# Fitting a minibinder to an HTH LytTR-type domain-containing protein

The surface covered by this binder offered exposed β-strand edges, an acidic loop and a hydrophobic patch beside a helix. It belonged to an HTH LytTR-type domain-containing protein from Lactobacillales. The starting 70-residue minibinder paired its C-terminal strand with two target strands and laid its third helix over the patch.

Target sequence: MKLLLKEDANIEETMIEVTYKTYDRKLQQLINLVEEKNIDLPGKYQGETHFINMKDVCYIESVDNLTFLYTDQLVFESKEKLYFFEERLLNTSFLRISKNTLLNMDYLKSVSVLPNYKLEAKLLNLEKLVINRHYTKNIKAYLNI

Starting binder: SRFRLSPAGRRLVAAGRREAEENPDTPASKIAERILRTAPPDMRLVLLVVLAAKIESKRGRRYRVRIDLN

Predicted complex (target, then binder):
């Protein structure tokens, strides 16, 4: 990692230029300080449509052709497919961990190895999710492991 | 990539500027360090430099900050 700081009286405002190879946890933490993506996700609760800030969503799971947004307090449902949420959440802390699940990596507490090239994600609320073999490379790249 | 400050980043800078106004002799780096105390250790230096540069921008100085994460 290299850092260059130069005073320049000719610019209108301080400029921050970041060069990276991989969209990882370090880059995400810097983006959270420098730039905020304000993404609200649609979800239903008790017949009403809510707009949930992505930062409050722990994971998104598709079950039986419905999609569920899990927060600490409530579960919201949507008729949108998982890929709708995946595309909307591109270049955020959300990563796909299986064909059915997007995980907010900001809620990840720890990762451990499972048989058959899988990983176990332990969340801050102590829930456990499985990262399937196909998705482990992206997760390891994000975590720098 | 070039970024603009996020609303979260703007709140951190606003807090730093307010503290800098209340403490005009305090170095911007010390103010930034206090605000960023909860930052992950491996990113703390980069975040401190970015925040200090933003505080000093309010004091009339402007910076180019280049960060290579490779």
């Amino acid at each position: 990692m290299k850092l260059l700081l130069k005073e320049d009286a000719n610019i209108e405002e301080t400029m921050i230029e970041v060069t990276y190879k991989t969209y990882d946890r370090k880059l995400q933490q810097l983006i959270n300080l420098v730039e905020e993506k304000n993404i609200d996700l649609p979800g239903k609760y008790q017949g009403e449509t809510h707009f949930i800030n992505m930062k409050d969503v722990c994971y998104i799971e598709s079950v039986d052709n419905l999609t569920f947004l899990y927060t600490d307090q409530l579960v919201f449902e949507s008729k949108e497919k998982l890929y709708f949420f995946e595309e909307r959440l591109l270049n955020t802390s959300f990563l796909r961990i299986s064909k059915n699940t997007l995980l907010n990596m900001d809620y990840l507490k720890s990762v451990s190895v499972l048989p058959n090239y899988k990983l176990e994600a332990k969340l801050l609320n102590l829930e456990k999710l499985v990262i399937n073999r196909h998705y482990t490379k992206n997760i390891k790249a994000y975590l720098n492991i | 990539s070039r970024f603009r400050l996020s609303p979260a980043g703007r709140r951190l800078v606003a807090a730093g500027r307010r503290e800098a106004e209340e403490n005009p002799d305090t170095p911007a780096s010390k103010i930034a360090e206090r605000i960023l105390r909860t930052a992950p250790p491996d990113m703390r230096l980069v975040l401190l430099v970015v925040l200090a540069a933003k505080i000093e921008s309010k004091r009339g100085r402007r910076y180019r900050v280049r960060i290579d994460l490779n």

All structures and outcomes were computed rather than measured, with each effect read from a comparison of predicted interfaces. Each variant was made from the best design so far, called the template, which changed only when a variant outranked it. Headings give the substitutions, all of them in the binder.

## Leu12 to Tyr, Ile67 to Lys

Leu12, in the binder's first helix, touched target Leu33, while strand residue Ile67 lay against target Val18 and Leu30. Relative to the template, these substitutions made a poorer predicted binder. No reliable pose emerged, perhaps because lysine brought a charge among hydrophobic side chains.

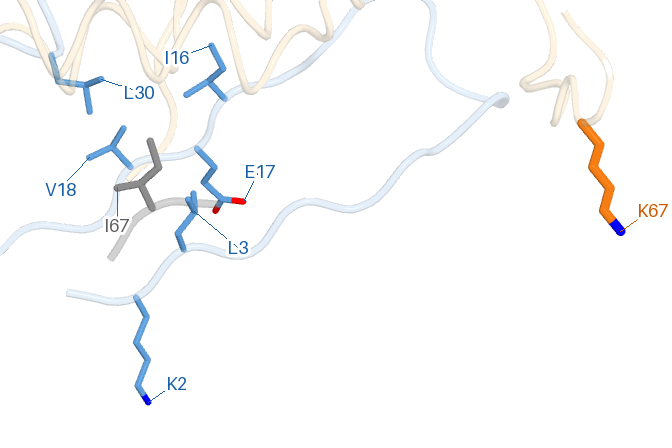
Ile67 to Lys, overlaid on the template's pose near target Val18 and Leu30, with the old side chain gray, the new one orange and target residues blue. Only one of the repeated predictions is pictured each time, with dashes for its possible hydrogen bonds; the discussion ignores those that don't recur across predictions.

## Arg4 to Leu, Tyr63 to Trp, Val65 to Met, Asn70 to Tyr

On the binder's strand, Tyr63 touched target Leu5 and Glu7, and Val65 touched target Ile16. Arg4 made little contact, and Asn70 hydrogen-bonded to target Met1 and Lys21. The variant's predicted binding was judged worse. Its placement was uncertain, so no single substitution could be blamed.

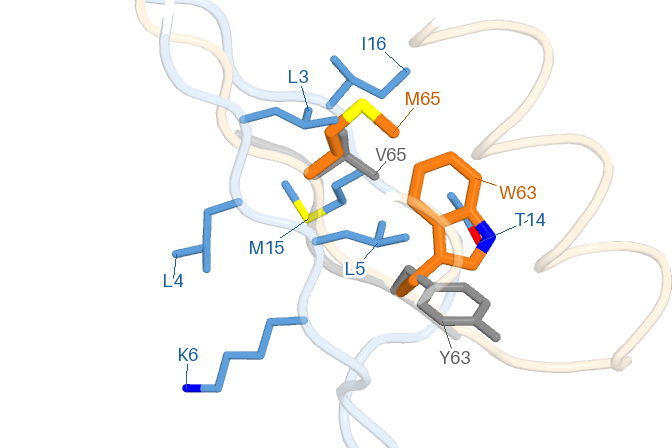
Tyr63 to Trp and Val65 to Met, with target Leu5 and Ile16.

## Ser1 to His, Tyr63 to Lys, Ile67 to Phe, Leu69 to His

Ser1 shared a backbone hydrogen bond with target Val18, while Tyr63, Ile67 and Leu69 covered target Leu5, Leu30 and Leu27, respectively. This variant was predicted to be a worse binder than the template. It had no dependable pose; lysine and histidine may have been too polar for these sites.

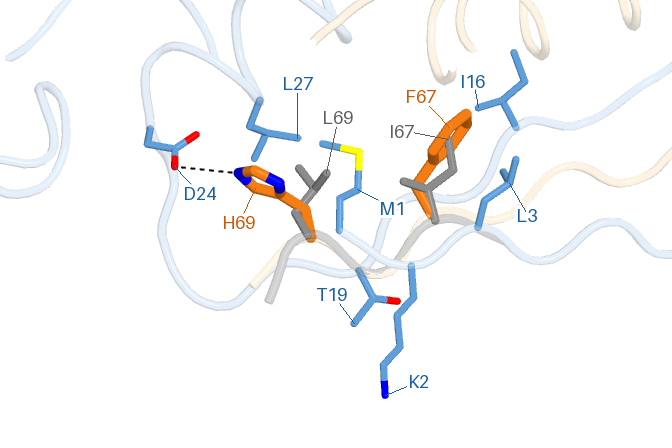
Ile67 to Phe and Leu69 to His, with target Ile16 and Leu27.

## Leu5 to Ala, Tyr63 to Ile

The binder's Leu5, in its N-terminal loop, rested on target Val34, and Tyr63 spanned target Leu5 and Glu7. When both were replaced, the modelled complex was weaker. The new contacts were unresolved, but the smaller side chains plausibly buried less surface.

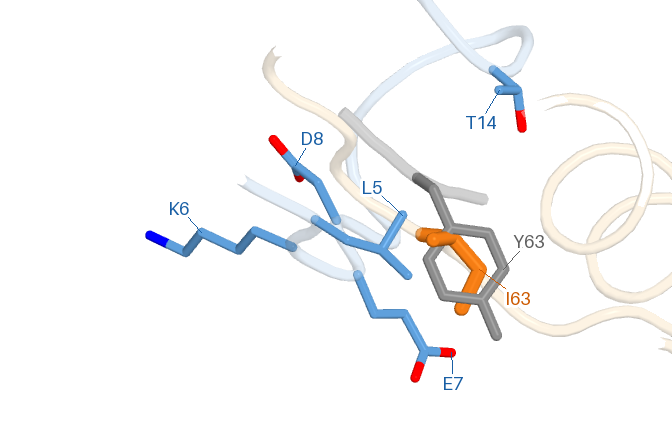
Tyr63 to Ile, overlaid on the template's pose near target Leu5 and Glu7.

## Arg2 to Asn, Pro40 to Ser, Lys54 to Leu, Val65 to Ile

Loop residues Arg2 and Pro40 touched target Met15 and Gln29, respectively. Val65 met target Ile16, which Lys54 only grazed from the third helix. As I read the prediction, this set was a non-event for binding, and it was not kept.

Ile65 additionally reached target Leu5, whereas Asn2 and Ser40 had no consistent partners. Small gains and losses may have cancelled.

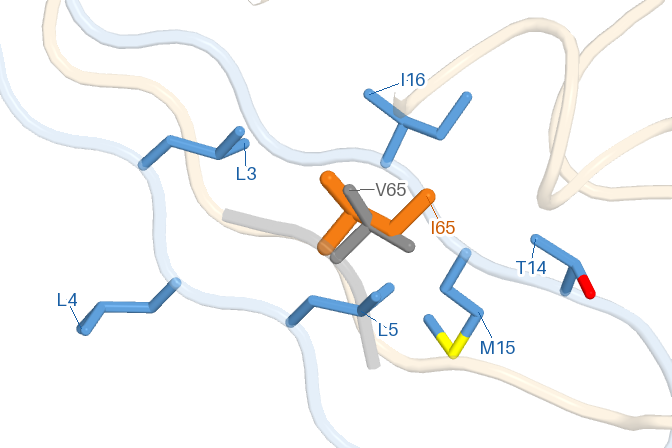
Val65 to Ile, with target Leu5 and Ile16.

## Val50 to His, Lys54 to Thr, Arg64 to Ile, Ile67 to Leu

In the third helix, Val50 touched target Ile16 and Leu33, a turn away from the lightly engaged Lys54. On the strand, Arg64 formed a salt bridge with target Asp8, and Ile67 met target Leu30. With these substitutions in place, predicted binding was weaker than for the template. The pose was unreliable, possibly reflecting the lost charge pair or a polar ring in the hydrophobic patch.

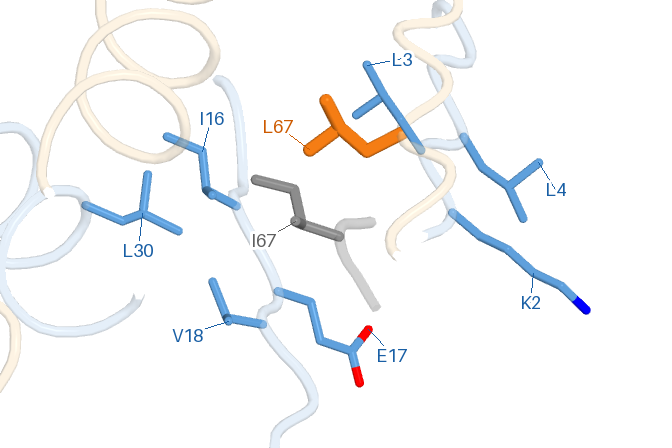
Ile67 to Leu, overlaid on the template's pose near target Val18 and Leu30.

## Ser1 to Val, Pro7 to Tyr, Leu47 to Val, Ile67 to Lys

Ser1 bonded to the backbone of target Val18, Pro7 touched target Glu36, and Leu47 and Ile67 shared target Leu30. Relative to the template, the substitutions yielded a poorer predicted binder. As in the earlier variant with Lys67, no firm pose appeared, consistent with a cost for burying charge, although lysine was never tested alone.

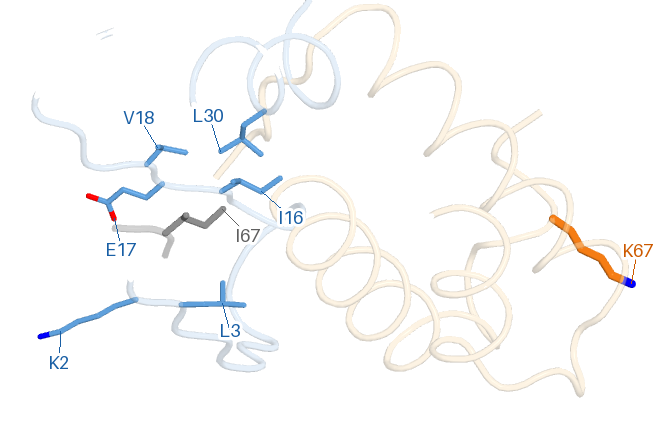
Ile67 to Lys, overlaid on the template's pose near target Ile16, Val18 and Leu30.

## Leu47 to Arg, Leu69 to Met

Leu47, in the third helix, touched target Leu30 and Leu33. Leu69, just past the strand, nestled among target Met1, Val18, Tyr20 and Leu27. Scored against the template, the variant's computed binding was judged equivalent, so the template stayed.

The binder shifted, with Arg47 still on target Leu33 and Met69 against target Val18, Lys26 and Leu27. Methionine and arginine's aliphatic stem probably preserved enough nonpolar contact.

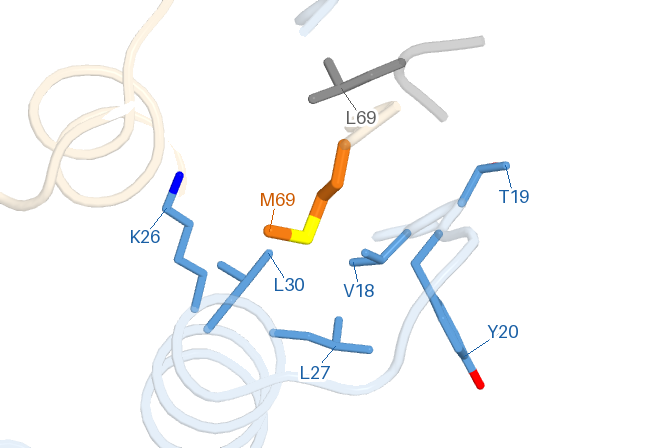
Leu69 to Met near target Val18 and Leu27, with the template overlaid on the new pose.

## Ala8 to Ser, Met43 to Gln, Leu47 to Ile, Arg61 to Trp

Ala8 grazed the target helix, where Met43 touched target Lys26 and Leu47 covered target Leu30 and Leu33. Loop residue Arg61 lay against target Glu7. The variant was a worse predicted binder than the template. It could not be placed with confidence; removing a positive charge beside glutamate was one possible cause.

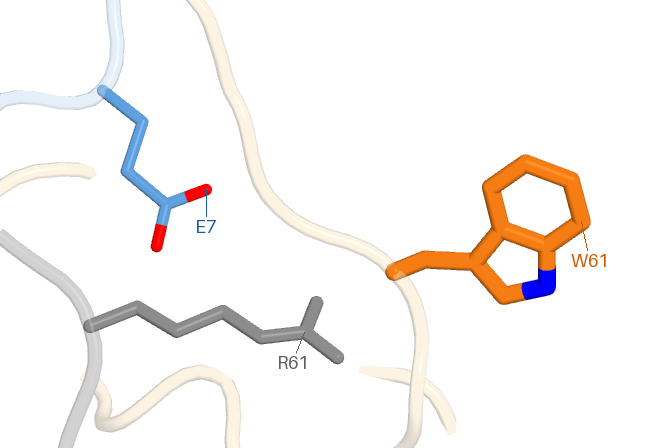
Arg61 to Trp, overlaid on the template's pose near target Glu7.

## Ile35 to Leu, Thr38 to Val, Tyr63 to Trp, Val65 to Ile

Ile35 and Thr38, in the second helix, had no lasting target contacts. Tyr63 touched target Leu5 and Glu7, and Val65 touched target Ile16. When these substitutions were introduced, the modelled complex was tighter, and the variant became the template.

Trp63 added target Lys6 and Ile65 added target Leu5, with strand pairing intact. Fuller packing likely helped, but each had already appeared in a variant that brought no gain, so the credit belonged to the set.

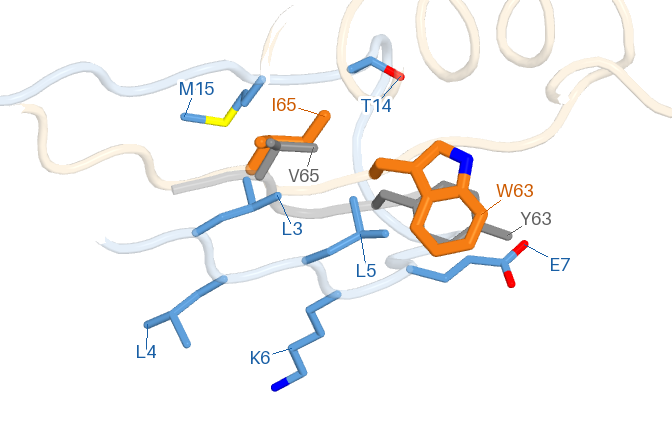
Tyr63 to Trp and Val65 to Ile, with target Leu5, Lys6 and Glu7.

## Ile65 to Val, Leu69 to Phe

Ile65 bridged target Leu5 and Ile16, while Leu69 sat among target Met1, Val18, Tyr20 and Leu27. To my eye, the prediction showed a loss for binding. No trustworthy pose remained. Valine may have left a gap, or the rigid phenyl ring may have fitted badly.

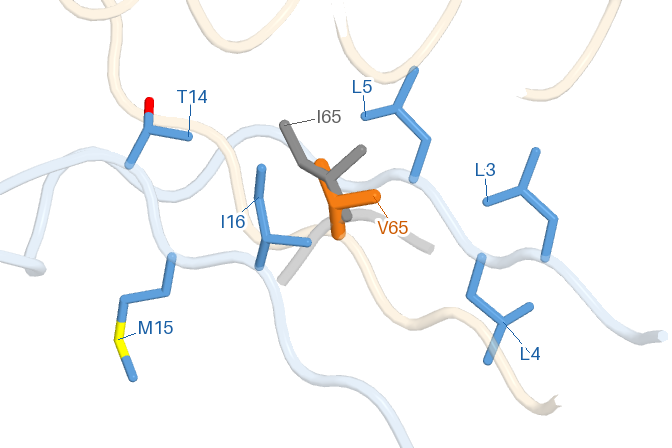
Ile65 to Val, with target Leu5 and Ile16.

## Pro40 to His, Val49 to Phe, Leu51 to Gln, Arg64 to Met

Pro40 touched target Gln29, Val49 covered target Leu3 and Leu5, Leu51 met target Leu33, and Arg64 paired with target Asp8. With these replaced, predicted binding was far weaker than for the template. The pose was unresolved. Crowding at position 49 was plausible, as was a cost for again removing the salt bridge.

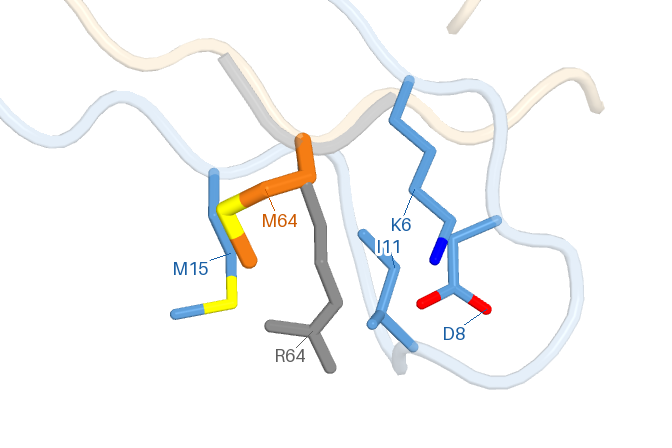
Arg64 to Met, with target Asp8 and Ile11.

## Leu5 to Lys, Trp63 to Lys

In this template, binder Leu5 touched target Gln29, and Trp63 lay across target Leu5, Lys6 and Glu7. The two lysines made a poorer predicted binder than the template. No clear pose emerged. Even near a glutamate, a slender charged chain probably could not replace the broad aromatic face at position 63.

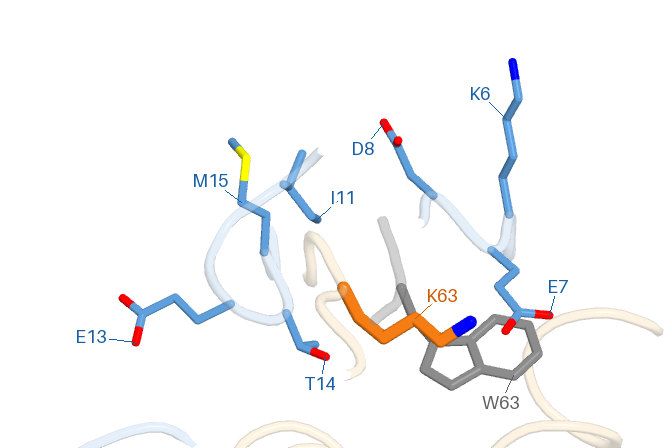
Trp63 to Lys, overlaid on the template's pose near target Lys6 and Glu7.

## Phe3 to Leu, Leu45 to Gln

Neither Phe3, in the N-terminal loop, nor Leu45, in the third helix, consistently touched the target in this template. The variant's computed binding was judged far better, and it became the template.

Binder Leu3 settled against target Met1, Lys2 and Leu3, while Gln45 found no regular partner. Binder Leu12, Lys30 and Ile31 gained target Leu5, Lys55 and Asn32, respectively, although Asp42 lost its salt bridge to target Lys26. Such scattered changes suggested that the helices had resettled, an effect either substitution could have caused.

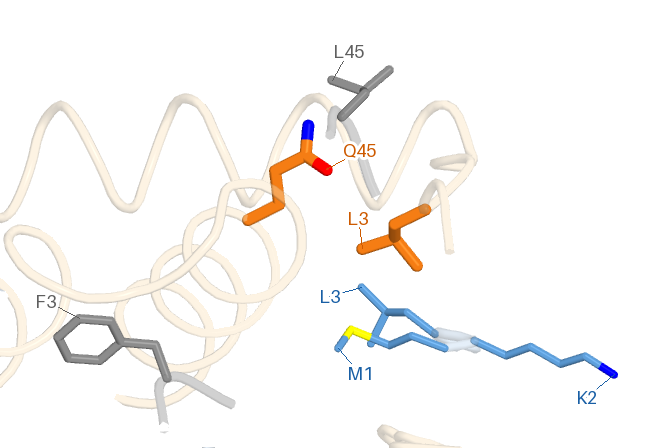
Phe3 to Leu and Leu45 to Gln, with target Met1, Lys2 and Leu3 and the template overlaid on the new pose.

## Leu5 to Arg, Val38 to Phe, Leu47 to Phe, Leu69 to Glu

Binder Leu5 grazed target Leu3, Val38 touched target Leu124, and Leu47 met target Gln29 and Leu33. Leu69 filled the site around target Val18 and Leu27. The variant was predicted to be a far worse binder than the template.

The pose moved: Arg5 lacked a partner, Phe38 reached target Leu90, and Phe47 added target Leu30. Glu69 gave up most of leucine's packing and lay near target Asp24, where like charges probably repelled.

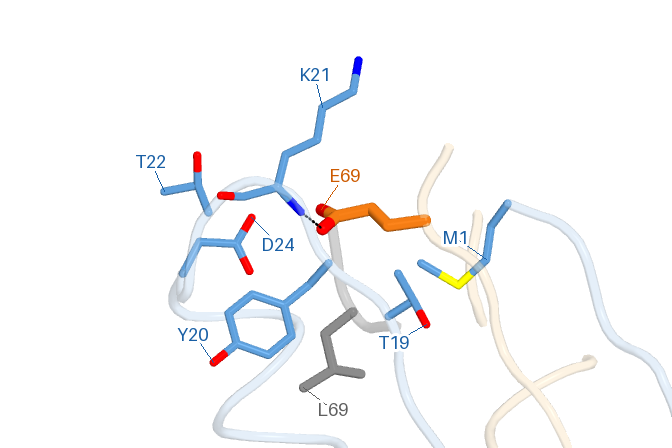
Leu69 to Glu near target Tyr20 and Asp24, with the template overlaid on the new pose.

## Arg2 to Lys, Pro27 to Ala, Lys30 to Thr, Arg62 to Val

Arg2 and Pro27 made only glancing contacts, Lys30 touched target Lys55, and Arg62, just before the strand, touched target Ile11 and Glu13. Once they were substituted, the modelled complex was far weaker.

Val62 kept the same partners, so its contacts did not explain the drop. The other three positions disengaged and the binder shifted, which may have mattered by pulling Leu12 and Ile31 off target Leu5 and Asn32.

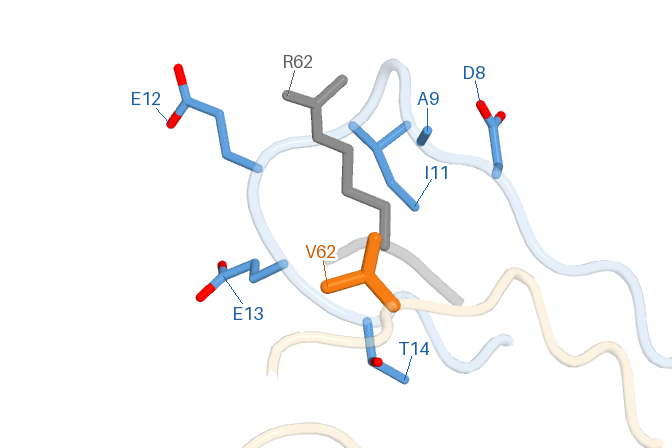
Arg62 to Val, with target Asp8, Ile11 and Glu13.

## Arg34 to Ile, Ile65 to Tyr

Arg34, in the second helix, formed a salt bridge with target Asp56 and hydrogen bonds with target Lys55 and Tyr107. Ile65 lay against target Leu5 and Ile16. I read this pair as a large predicted loss for binding. The pose was uncertain, but isoleucine could not reproduce arginine's polar bonds, and tyrosine was perhaps too bulky at position 65.

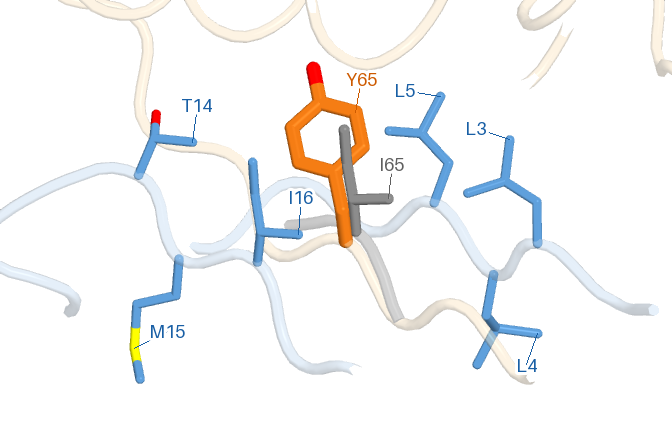
Ile65 to Tyr, with target Leu5 and Ile16.

## Pro40 to Ser, Arg62 to His

Pro40 now had no persistent target contact. Arg62 touched target Ile11 and Glu13 and shared a backbone hydrogen bond with target Asp8. With both substitutions in place, predicted binding was far stronger, and the variant became the template.

His62 kept those partners and added packing against target Glu12 and a hydrogen bond to its backbone. Binder Ser57 also gained a bond to the backbone of target Thr14. A compact, hydrogen-bonding ring seemed to suit this target loop, although Ser40, without engaging the target, might have helped by relaxing the turn between helices.

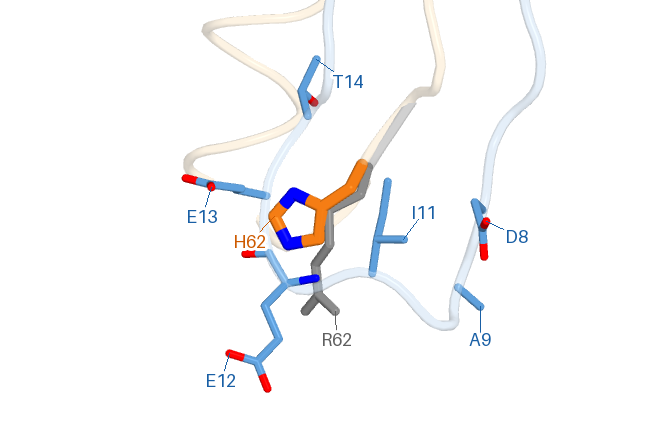
Arg62 to His, with target Ile11, Glu12 and Glu13.

## Met43 to Phe, Leu51 to Phe, Trp63 to Tyr, Asp68 to Glu

Met43 touched target Met1 and Lys26, and Leu51 grazed target Leu33. On the strand, Trp63 covered target Leu5 through Glu7, and Asp68 touched target Thr19. Relative to the template, these substitutions made a far poorer predicted binder.

Both phenylalanines gained packing, Tyr63 retained tryptophan's partners, and Glu68 leaned on target Lys2. However, the pose shifted, and binder Leu3 and Leu12 lost contacts. The added bulk may have improved local packing at the expense of the overall fit.

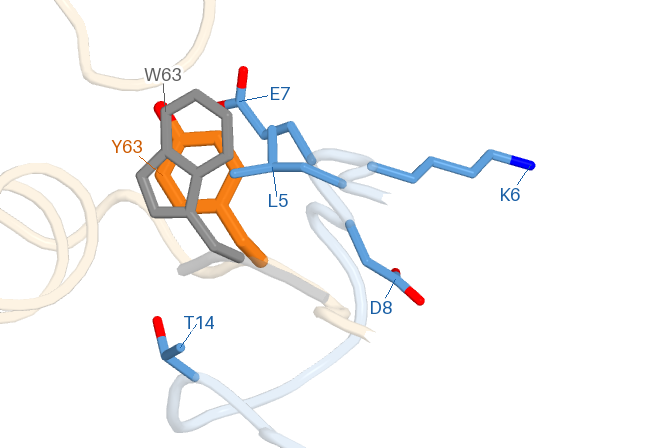
Trp63 to Tyr, with target Leu5, Lys6 and Glu7.

## The resulting design

The best design overall was the variant that introduced Pro40 to Ser and Arg62 to His. It also inherited Phe3 to Leu, Ile35 to Leu, Thr38 to Val, Leu45 to Gln, Tyr63 to Trp and Val65 to Ile. Its interface was confidently modelled, and its predicted binding was far better than the starting binder's.

Final sequence: SRLRLSPAGRRLVAAGRREAEENPDTPASKIAERLLRVASPDMRQVLLVVLAAKIESKRGRHWRIRIDLN

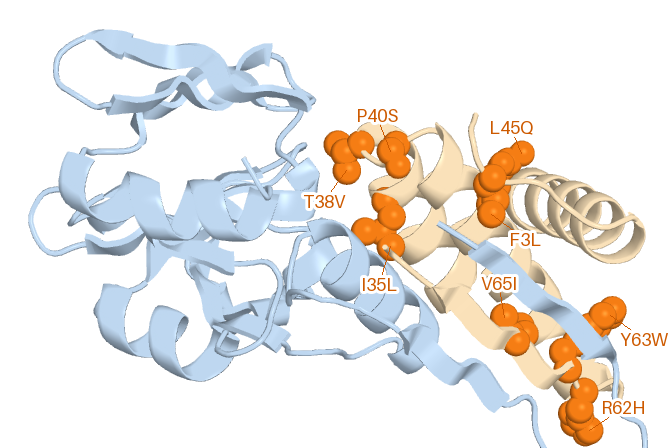
The whole final complex, with the target pale blue, the binder pale orange and side chains that differ from the start as orange spheres.

## What this target wants from a binder

The predictions favored a binder whose residues 62 to 70 paired with the target's backbone on both sides. Along that stretch, they favored histidine at 62 against the acidic loop, tryptophan at 63 over target Leu5 through Glu7, and aliphatic side chains at Ile65, Ile67 and Leu69, with methionine tolerated at 69. Binder Arg61, Arg64 and Arg66 supplied salt bridges to target Glu7, Asp8 and Glu17.

Around the strand, the preferred model used moderately sized hydrophobic residues: binder Leu3, Leu12 and Val49 on the target's first strand, and Ile31, Leu47 and Val50 on target Leu33. Binder Arg34 and Lys54 added polar links to target Tyr107 and Glu36.

Because substitutions always came in groups, the preferences at single positions remained inferences. With that caution, the predictions favored avoiding charge at 67 or 69, aromatic rings at 65, 67 or 69, loss of the ring at 63 or the arginine at 64, and extra bulk on the helices that could unseat the rest of the binder.